The binder covers a pocket on Methanobrevibacter nicotinamide-nucleotide adenylyltransferase, where polar and charged loops lie beside a hydrophobic patch formed by helices. All structures and binding effects here are computed predictions rather than laboratory measurements.

Target: MNKVRGILIGRMQPVHNGHMQIIDKILDEVDEIIIGIGSAQLSHEIKDPFTAGERILMMSQALAERDVDPSRYYIIPMQDINFNAIWVAHVKMITPPFSIVYSGNPLVKQLFSEEGFEVRQPPLYDRLHLSGTEVRKRILNDDNWQELVPDATVKILNEINGVNRLKNLSVKEISDI

Starting 66-residue minibinder: SNYTPEELEALAAEAFKIYQRIVKEAKGDPKLQERVDAAKGPPPYGDSFEEFVEAVRDFVRKVRSQ

Modelled complex:
């Protein structure tokens, strides 16, 4: 019997509890999930502070914490492509075959729908409090960001000194030109 | 910010309509097409409705500033 695979693509900057809850729900519907780490070439920027490798490590350890069988997922870094018309083809080239796309992003929904894919709305969750933007905002403000992310994300940020990295990226140059 | 998830989804849908209109108009206007190409549109994998809306706003600003 052929495996049914779904795909979820996100930047994971960083991996947070919203990602993990969506993934759990998707795994109730499919045999395997492809987890695309978007904008894989970006790091050390205020909106994209963590490398693809760091984000892969966060995700793999967060899945292990939830006892997800490693045979049920693929974690695949995906570079930005400036040409929307070929983006779906690029995704297909670097992933195992999949039939179901999980996205609320209007452009993603349009591009995959044009190629004949089934697109499903990810389960609604508290998007006001569980987003990469909110996690990064709380880090910068010394607020409780840890409650929004898996323990794995906390551990990895501690190991890479990620809080200081993000704070340093937010500091304006002292000698403006 | 102060938007509910449903409000953000509606804003993203409106932002997408604006994006599509500009892209369609550009196909008939070589000067506009050059500005659209230079401005770069929103990436297809923005992680949130808010990020998508901001990317479209930046796109529109760049297209109009030329």

Each candidate makes substitutions in the running best, initially this binder. Contact partners are always target residues.

## Candidate 1

Binder T4 grazes target L128, and F16 rests on P106, L107 and Q110. Is T4→M with F16→Y enhancing, neutral or detrimental?

Detrimental, by prediction. No reliable pose emerges, so contacts cannot show which substitution is responsible.

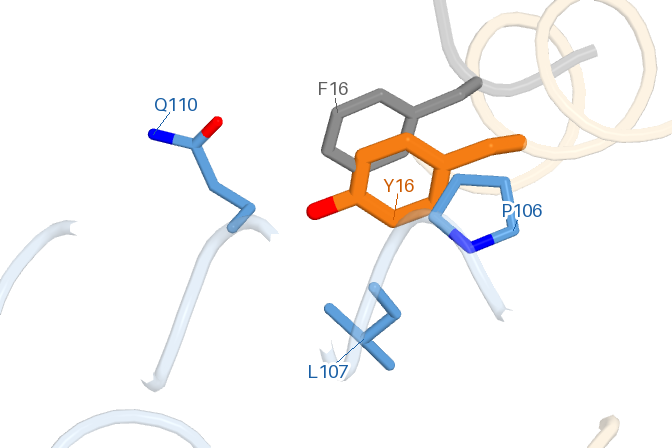
F16→Y beside target P106, L107 and Q110, with the old side chain gray, the new one orange and target residues blue. In every panel, a dashed line is a polar contact in that particular model; the discussion ignores those that don't recur across predictions.

## Candidate 2

In the binder's loop, G41 has no steady partner and P44 lies against target W87 and L107. Are G41→S and P44→V worth making?

Probably, yes. A gain in binding is predicted, and both carry forward. S41 hydrogen-bonds to N84, V44 keeps proline's partners, and binder D47 gains a hydrogen bond to H19. Either the added bonds or valine's fit could explain it.

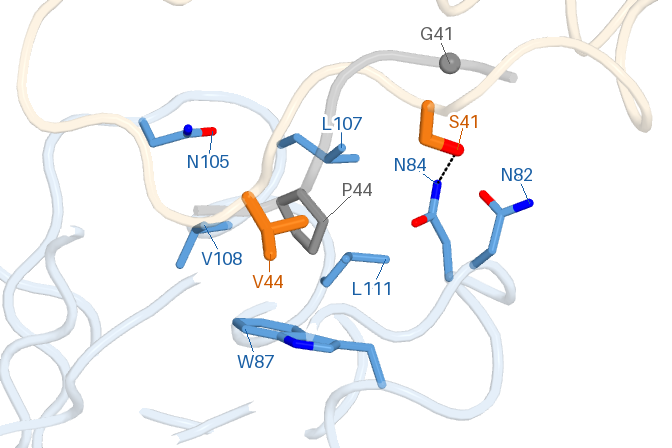
P44→V and G41→S near target N84, W87 and L107.

## Candidate 3

Binder F16 covers the target's P106 patch, while D47 touches G10 and hydrogen-bonds to H19. Do F16→L and D47→S raise affinity?

No, predicted affinity falls, and the pose is uncertain. Both smaller side chains may fall short of their partners.

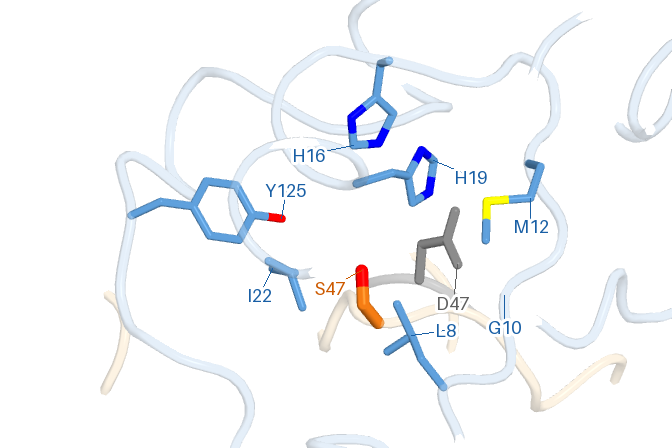
D47→S near target G10 and H19.

## Candidate 4

Binder V44 contacts target W87 and L107, and E51 forms salt bridges with R11 and R136. How do V44→L and E51→D change binding?

They leave predicted binding about as it is, and neither is kept. L44 additionally reaches V108, but the shorter D51 loses both bridges and binder Y45 loses its hydrogen bond to Q79. These changes may cancel.

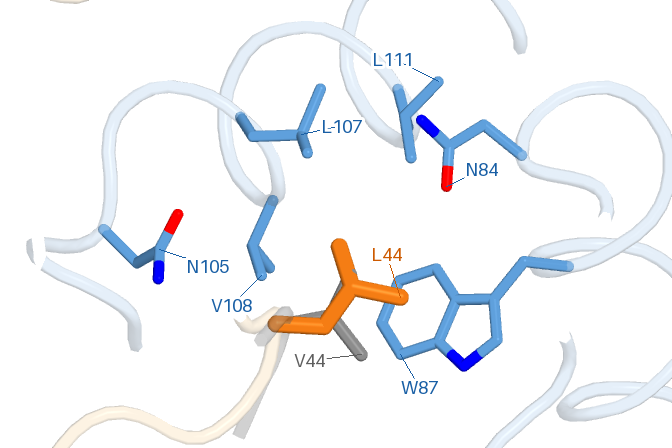
V44→L among target W87, L107 and V108.

## Candidate 5

Binder A12, in the first helix, just brushes target P106. Does A12→E lose or gain affinity relative to the running best?

It is predicted to lose affinity, and has no dependable pose. A larger, charged group may be unwelcome beside the nonpolar proline.

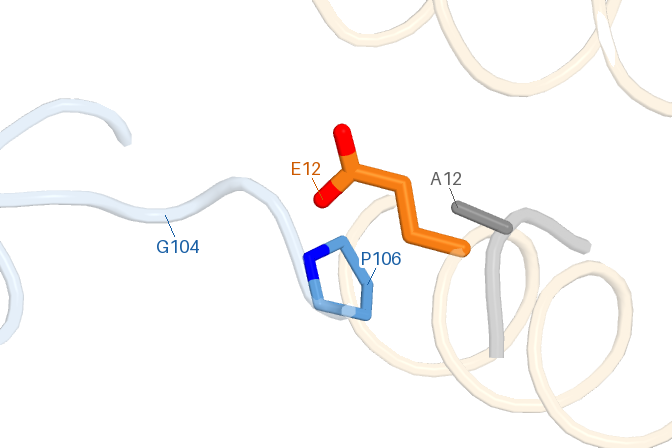
A12→E near target G104 and P106.

## Candidate 6

Binder F16 sits on target P106, L107 and Q110, and Y19 hydrogen-bonds to N84. Does F16→W with Y19→F enhance binding, harm it or neither?

It harms predicted binding greatly, leaving no trustworthy pose. Phenylalanine lacks the hydroxyl for the N84 bond, a plausible cost that this pair does not isolate.

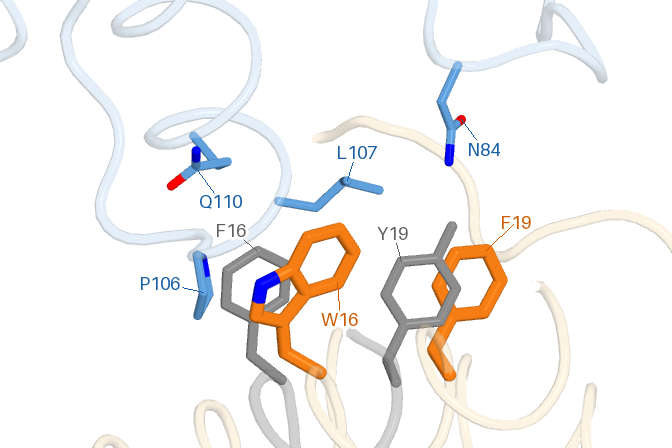
F16→W and Y19→F near target N84, P106, L107 and Q110.

## Candidate 7

Binder Y45 nestles among target I9, G38, S39, D80 and W87, hydrogen-bonding to R11, Q79 and W87, while D47 bonds to H19. Are Y45→R and D47→K worthwhile?

Probably not; binding is predicted to fall sharply, with no reliable pose. Removing the ring and placing positive charges near target R11 may both hurt.

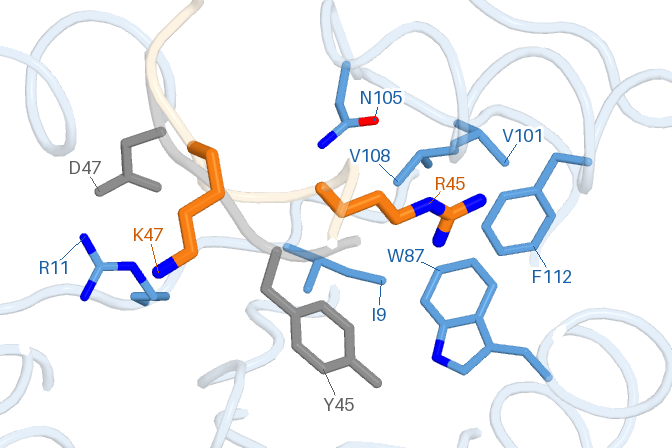
Y45→R and D47→K, laid onto the earlier design's pose, near target I9, R11 and W87.

## Candidate 8

Binder G46, in the loop, lightly touches target N105. Is G46→A a gain-of-affinity substitution?

Yes, predicted affinity improves greatly, making this the running best. The A46 backbone hydrogen-bonds to N105. Binder P43 now meets L107, and E50 and E51 bond to S131 and T133, although P5 loses its L128 contact and E54 its bridge to K47. Alanine is less flexible than glycine and may hold the loop in a favorable shape.

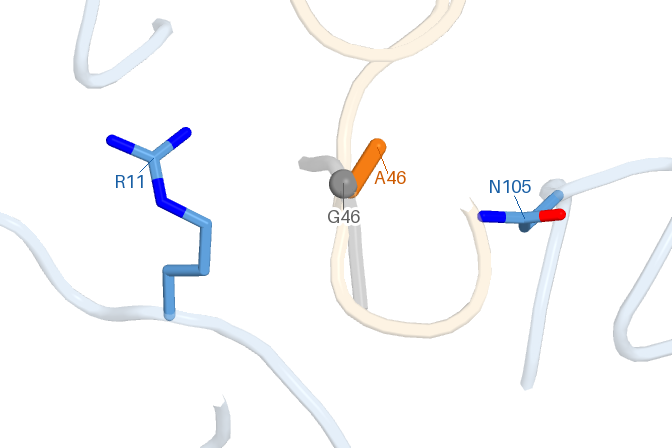
G46→A near target R11 and N105.

## Candidate 9

Binder V44 now lies against target W87, L107 and V108, while F49 skims G104 and Q121. What do V44→P and F49→N do to binding?

They erode predicted binding severely. P44 retains only W87, N49 grazes G104, and binder Y19, D37 and Y45 each lose some packing. Valine may fill this hydrophobic spot better than proline, though F49→N could contribute.

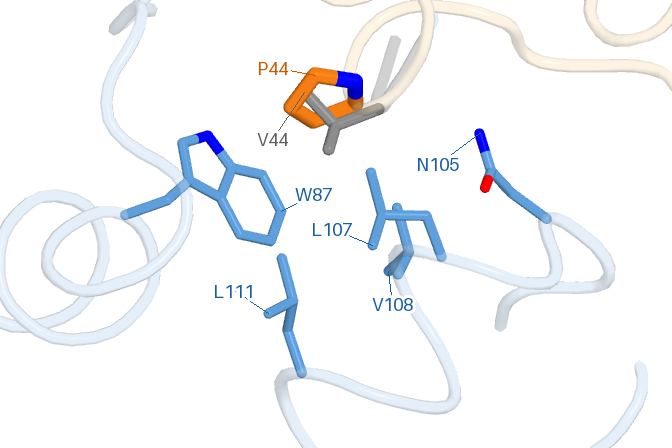
V44→P beside target W87, L107 and V108.

## Candidate 10

Binder A12 still makes slight contact with target P106. With A46 in place, does A12→E gain or lose affinity?

It loses heavily in the prediction. E12 presses against P106 and the pose shifts. Binder P5 and F49 pick up contacts, but Y45 loses its backbone bond to R11 and its packing against M78 and Q79. Making room for glutamate apparently disturbs the loop's seating.

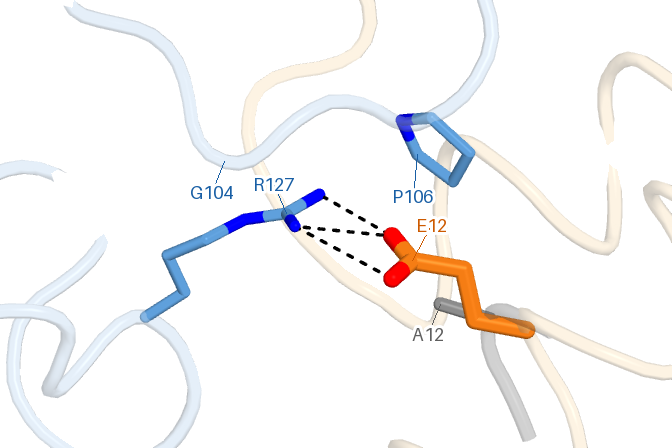
A12→E near target G104, P106 and R127.

## Candidate 11

Binder Y19 bonds to target N84 and leans on L107, while K40 has no lasting contact. Is Y19→E with K40→F helpful, neutral or detrimental?

Strongly detrimental, as modelled, and the binder cannot be placed with confidence. Losing tyrosine's ring and reach is a plausible cause, but K40→F may share the blame.

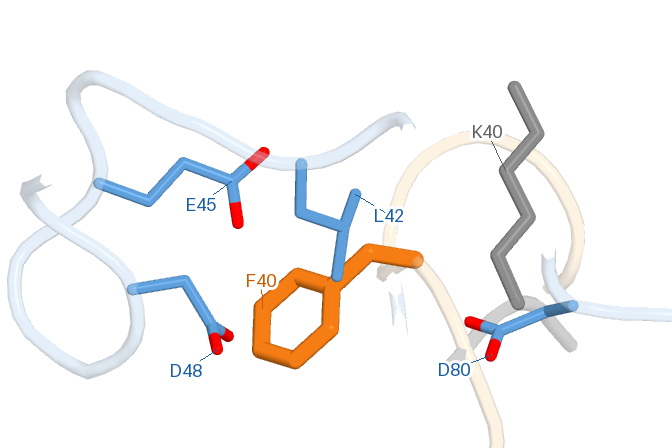
K40→F near target L42, E45, D48 and D80.

## Candidate 12

Binder F16 contacts target P106, L107 and Q110, while A55, in the third helix, has no steady partner. Is F16→W with A55→D worth it?

Probably, yes. Stronger binding is predicted, and both are kept. W16 covers the same patch and D55 forms a salt bridge with R11, while binder F52 leaves L107. The new charge pair may drive the gain. Since tryptophan is tolerated here, suspicion in candidate 6 shifts toward Y19→F, although the backgrounds differ.

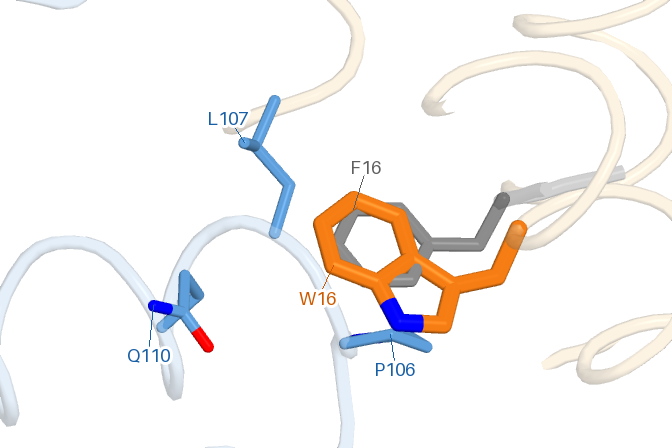
F16→W against target P106, L107 and Q110.

## Candidate 13

Binder P42 brushes target I81, N84 and L107, and F49 now rests on Y125 and D126. Do P42→K and F49→P improve affinity?

No, computed affinity is about unchanged, and the running best stands. K42 makes a backbone hydrogen bond to R11, bridges to D48 and touches D80, while binder K40 and S41 also gain contacts. P49 has no steady partner and binder P43 leaves L107, possibly offsetting those gains.

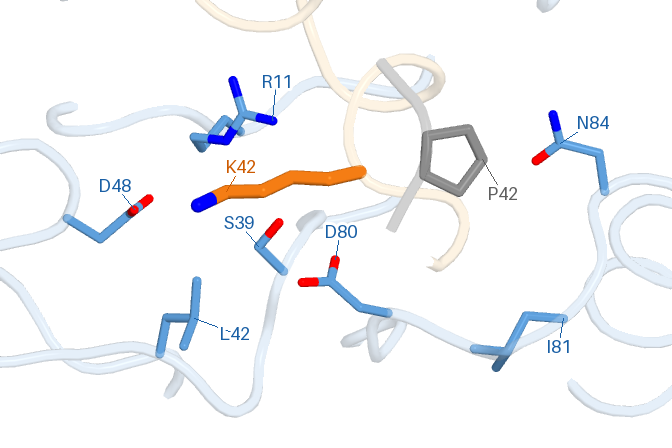
P42→K near target R11, D48 and D80.

## Candidate 14

Binder W16 spans target P106, L107 and Q110, and E51 hydrogen-bonds to the G132 backbone. How do W16→I and E51→Y affect binding?

They weaken predicted binding greatly. I16 misses Q110. Y51 lies against R11 and R136 and makes new hydrogen bonds, but binder E50 and E54 lose theirs to S131 and T133. The reduced coverage and broken bonds may outweigh the additions.

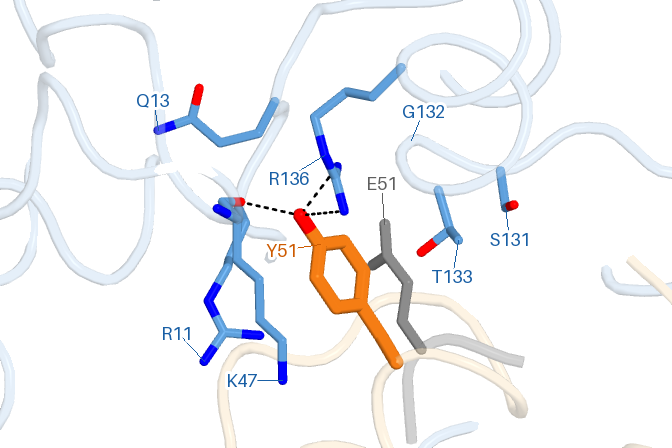
E51→Y near target R11, K47, S131, T133 and R136.

## Candidate 15

Binder F52 sits against target N105 and P106, and D58 forms a salt bridge with K47. Does F52→Y with D58→N gain or lose affinity?

A large loss is predicted. Y52 keeps the same partners, while neutral N58 loses the bridge. Burying a hydroxyl could be costly, but the contacts do not clearly explain so large a drop.

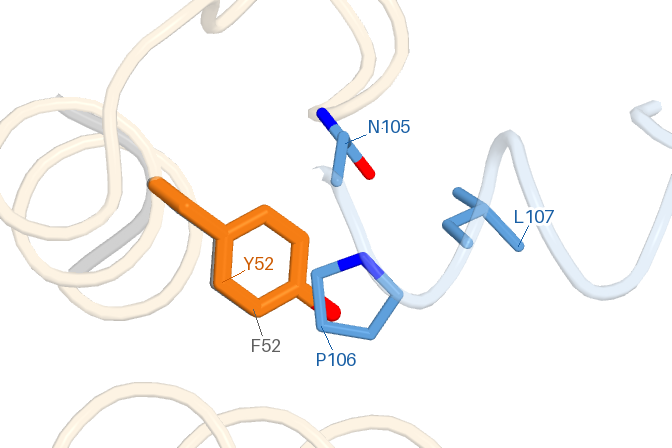
F52→Y beside target N105, P106 and L107.

## Candidate 16

Binder P42 only skims target I81, N84 and L107, and D58 pairs with K47. Is P42→T with D58→E enhancing, neutral or detrimental?

Enhancing, by prediction, and both are kept. T42 hydrogen-bonds to N84, which may explain the gain, while E58 has no steady contact and binder V44 loses V108. The bridge from position 58 thus seems dispensable, pointing toward F52→Y in candidate 15.

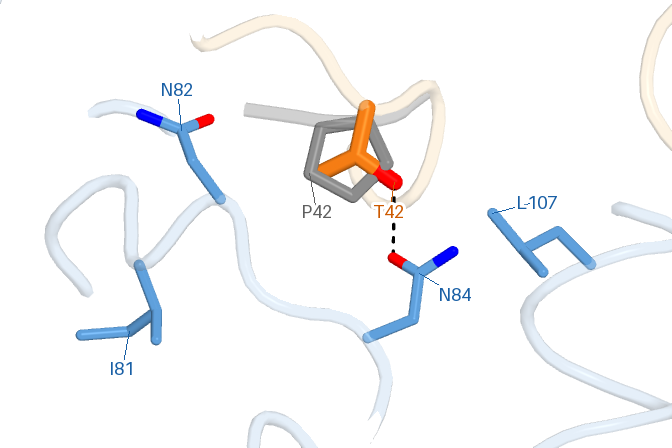
P42→T near target I81, N82, N84 and L107.

## The final design and its target

Candidate 16 is the overall best, with a confidently modelled interface and far better predicted binding than the start. It carries F16→W, G41→S, P42→T, P44→V, G46→A, A55→D and D58→E.

Final sequence: SNYTPEELEALAAEAWKIYQRIVKEAKGDPKLQERVDAAKSTPVYADSFEEFVEDVREFVRKVRSQ

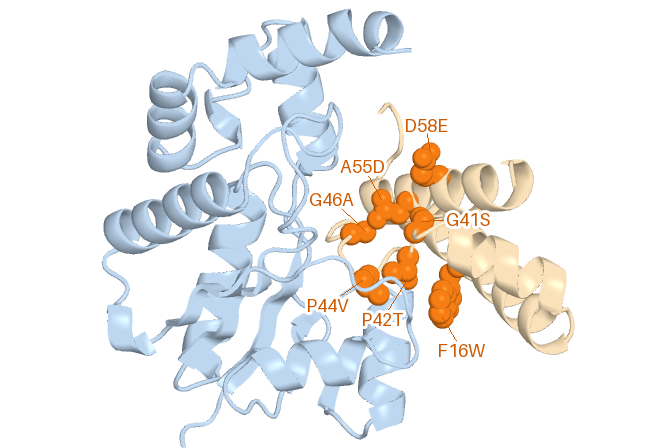
The final complex, with the target pale blue, the binder pale orange and side chains that differ from the start as orange spheres.

The predictions favor a binder loop that seats Y45 in the pocket, V44 against target W87 and L107, and D47 by H19. They favor alanine over glycine at 46, the only gain traced to a single substitution. Around that loop, they favor binder W16 or F16, along with F52, on the P106 patch. Polar Y19 and T42 suit target N84, while acidic E50, E54 and D55 suit S131, T133, R11 and K47.

They disfavor glutamate in place of the small A12. With less certainty, because these substitutions come in pairs, they also disfavor positive charges at binder positions 45 and 47, proline at 44, aliphatic residues at 16, tyrosine at 16, 51 or 52, and the loss of Y19.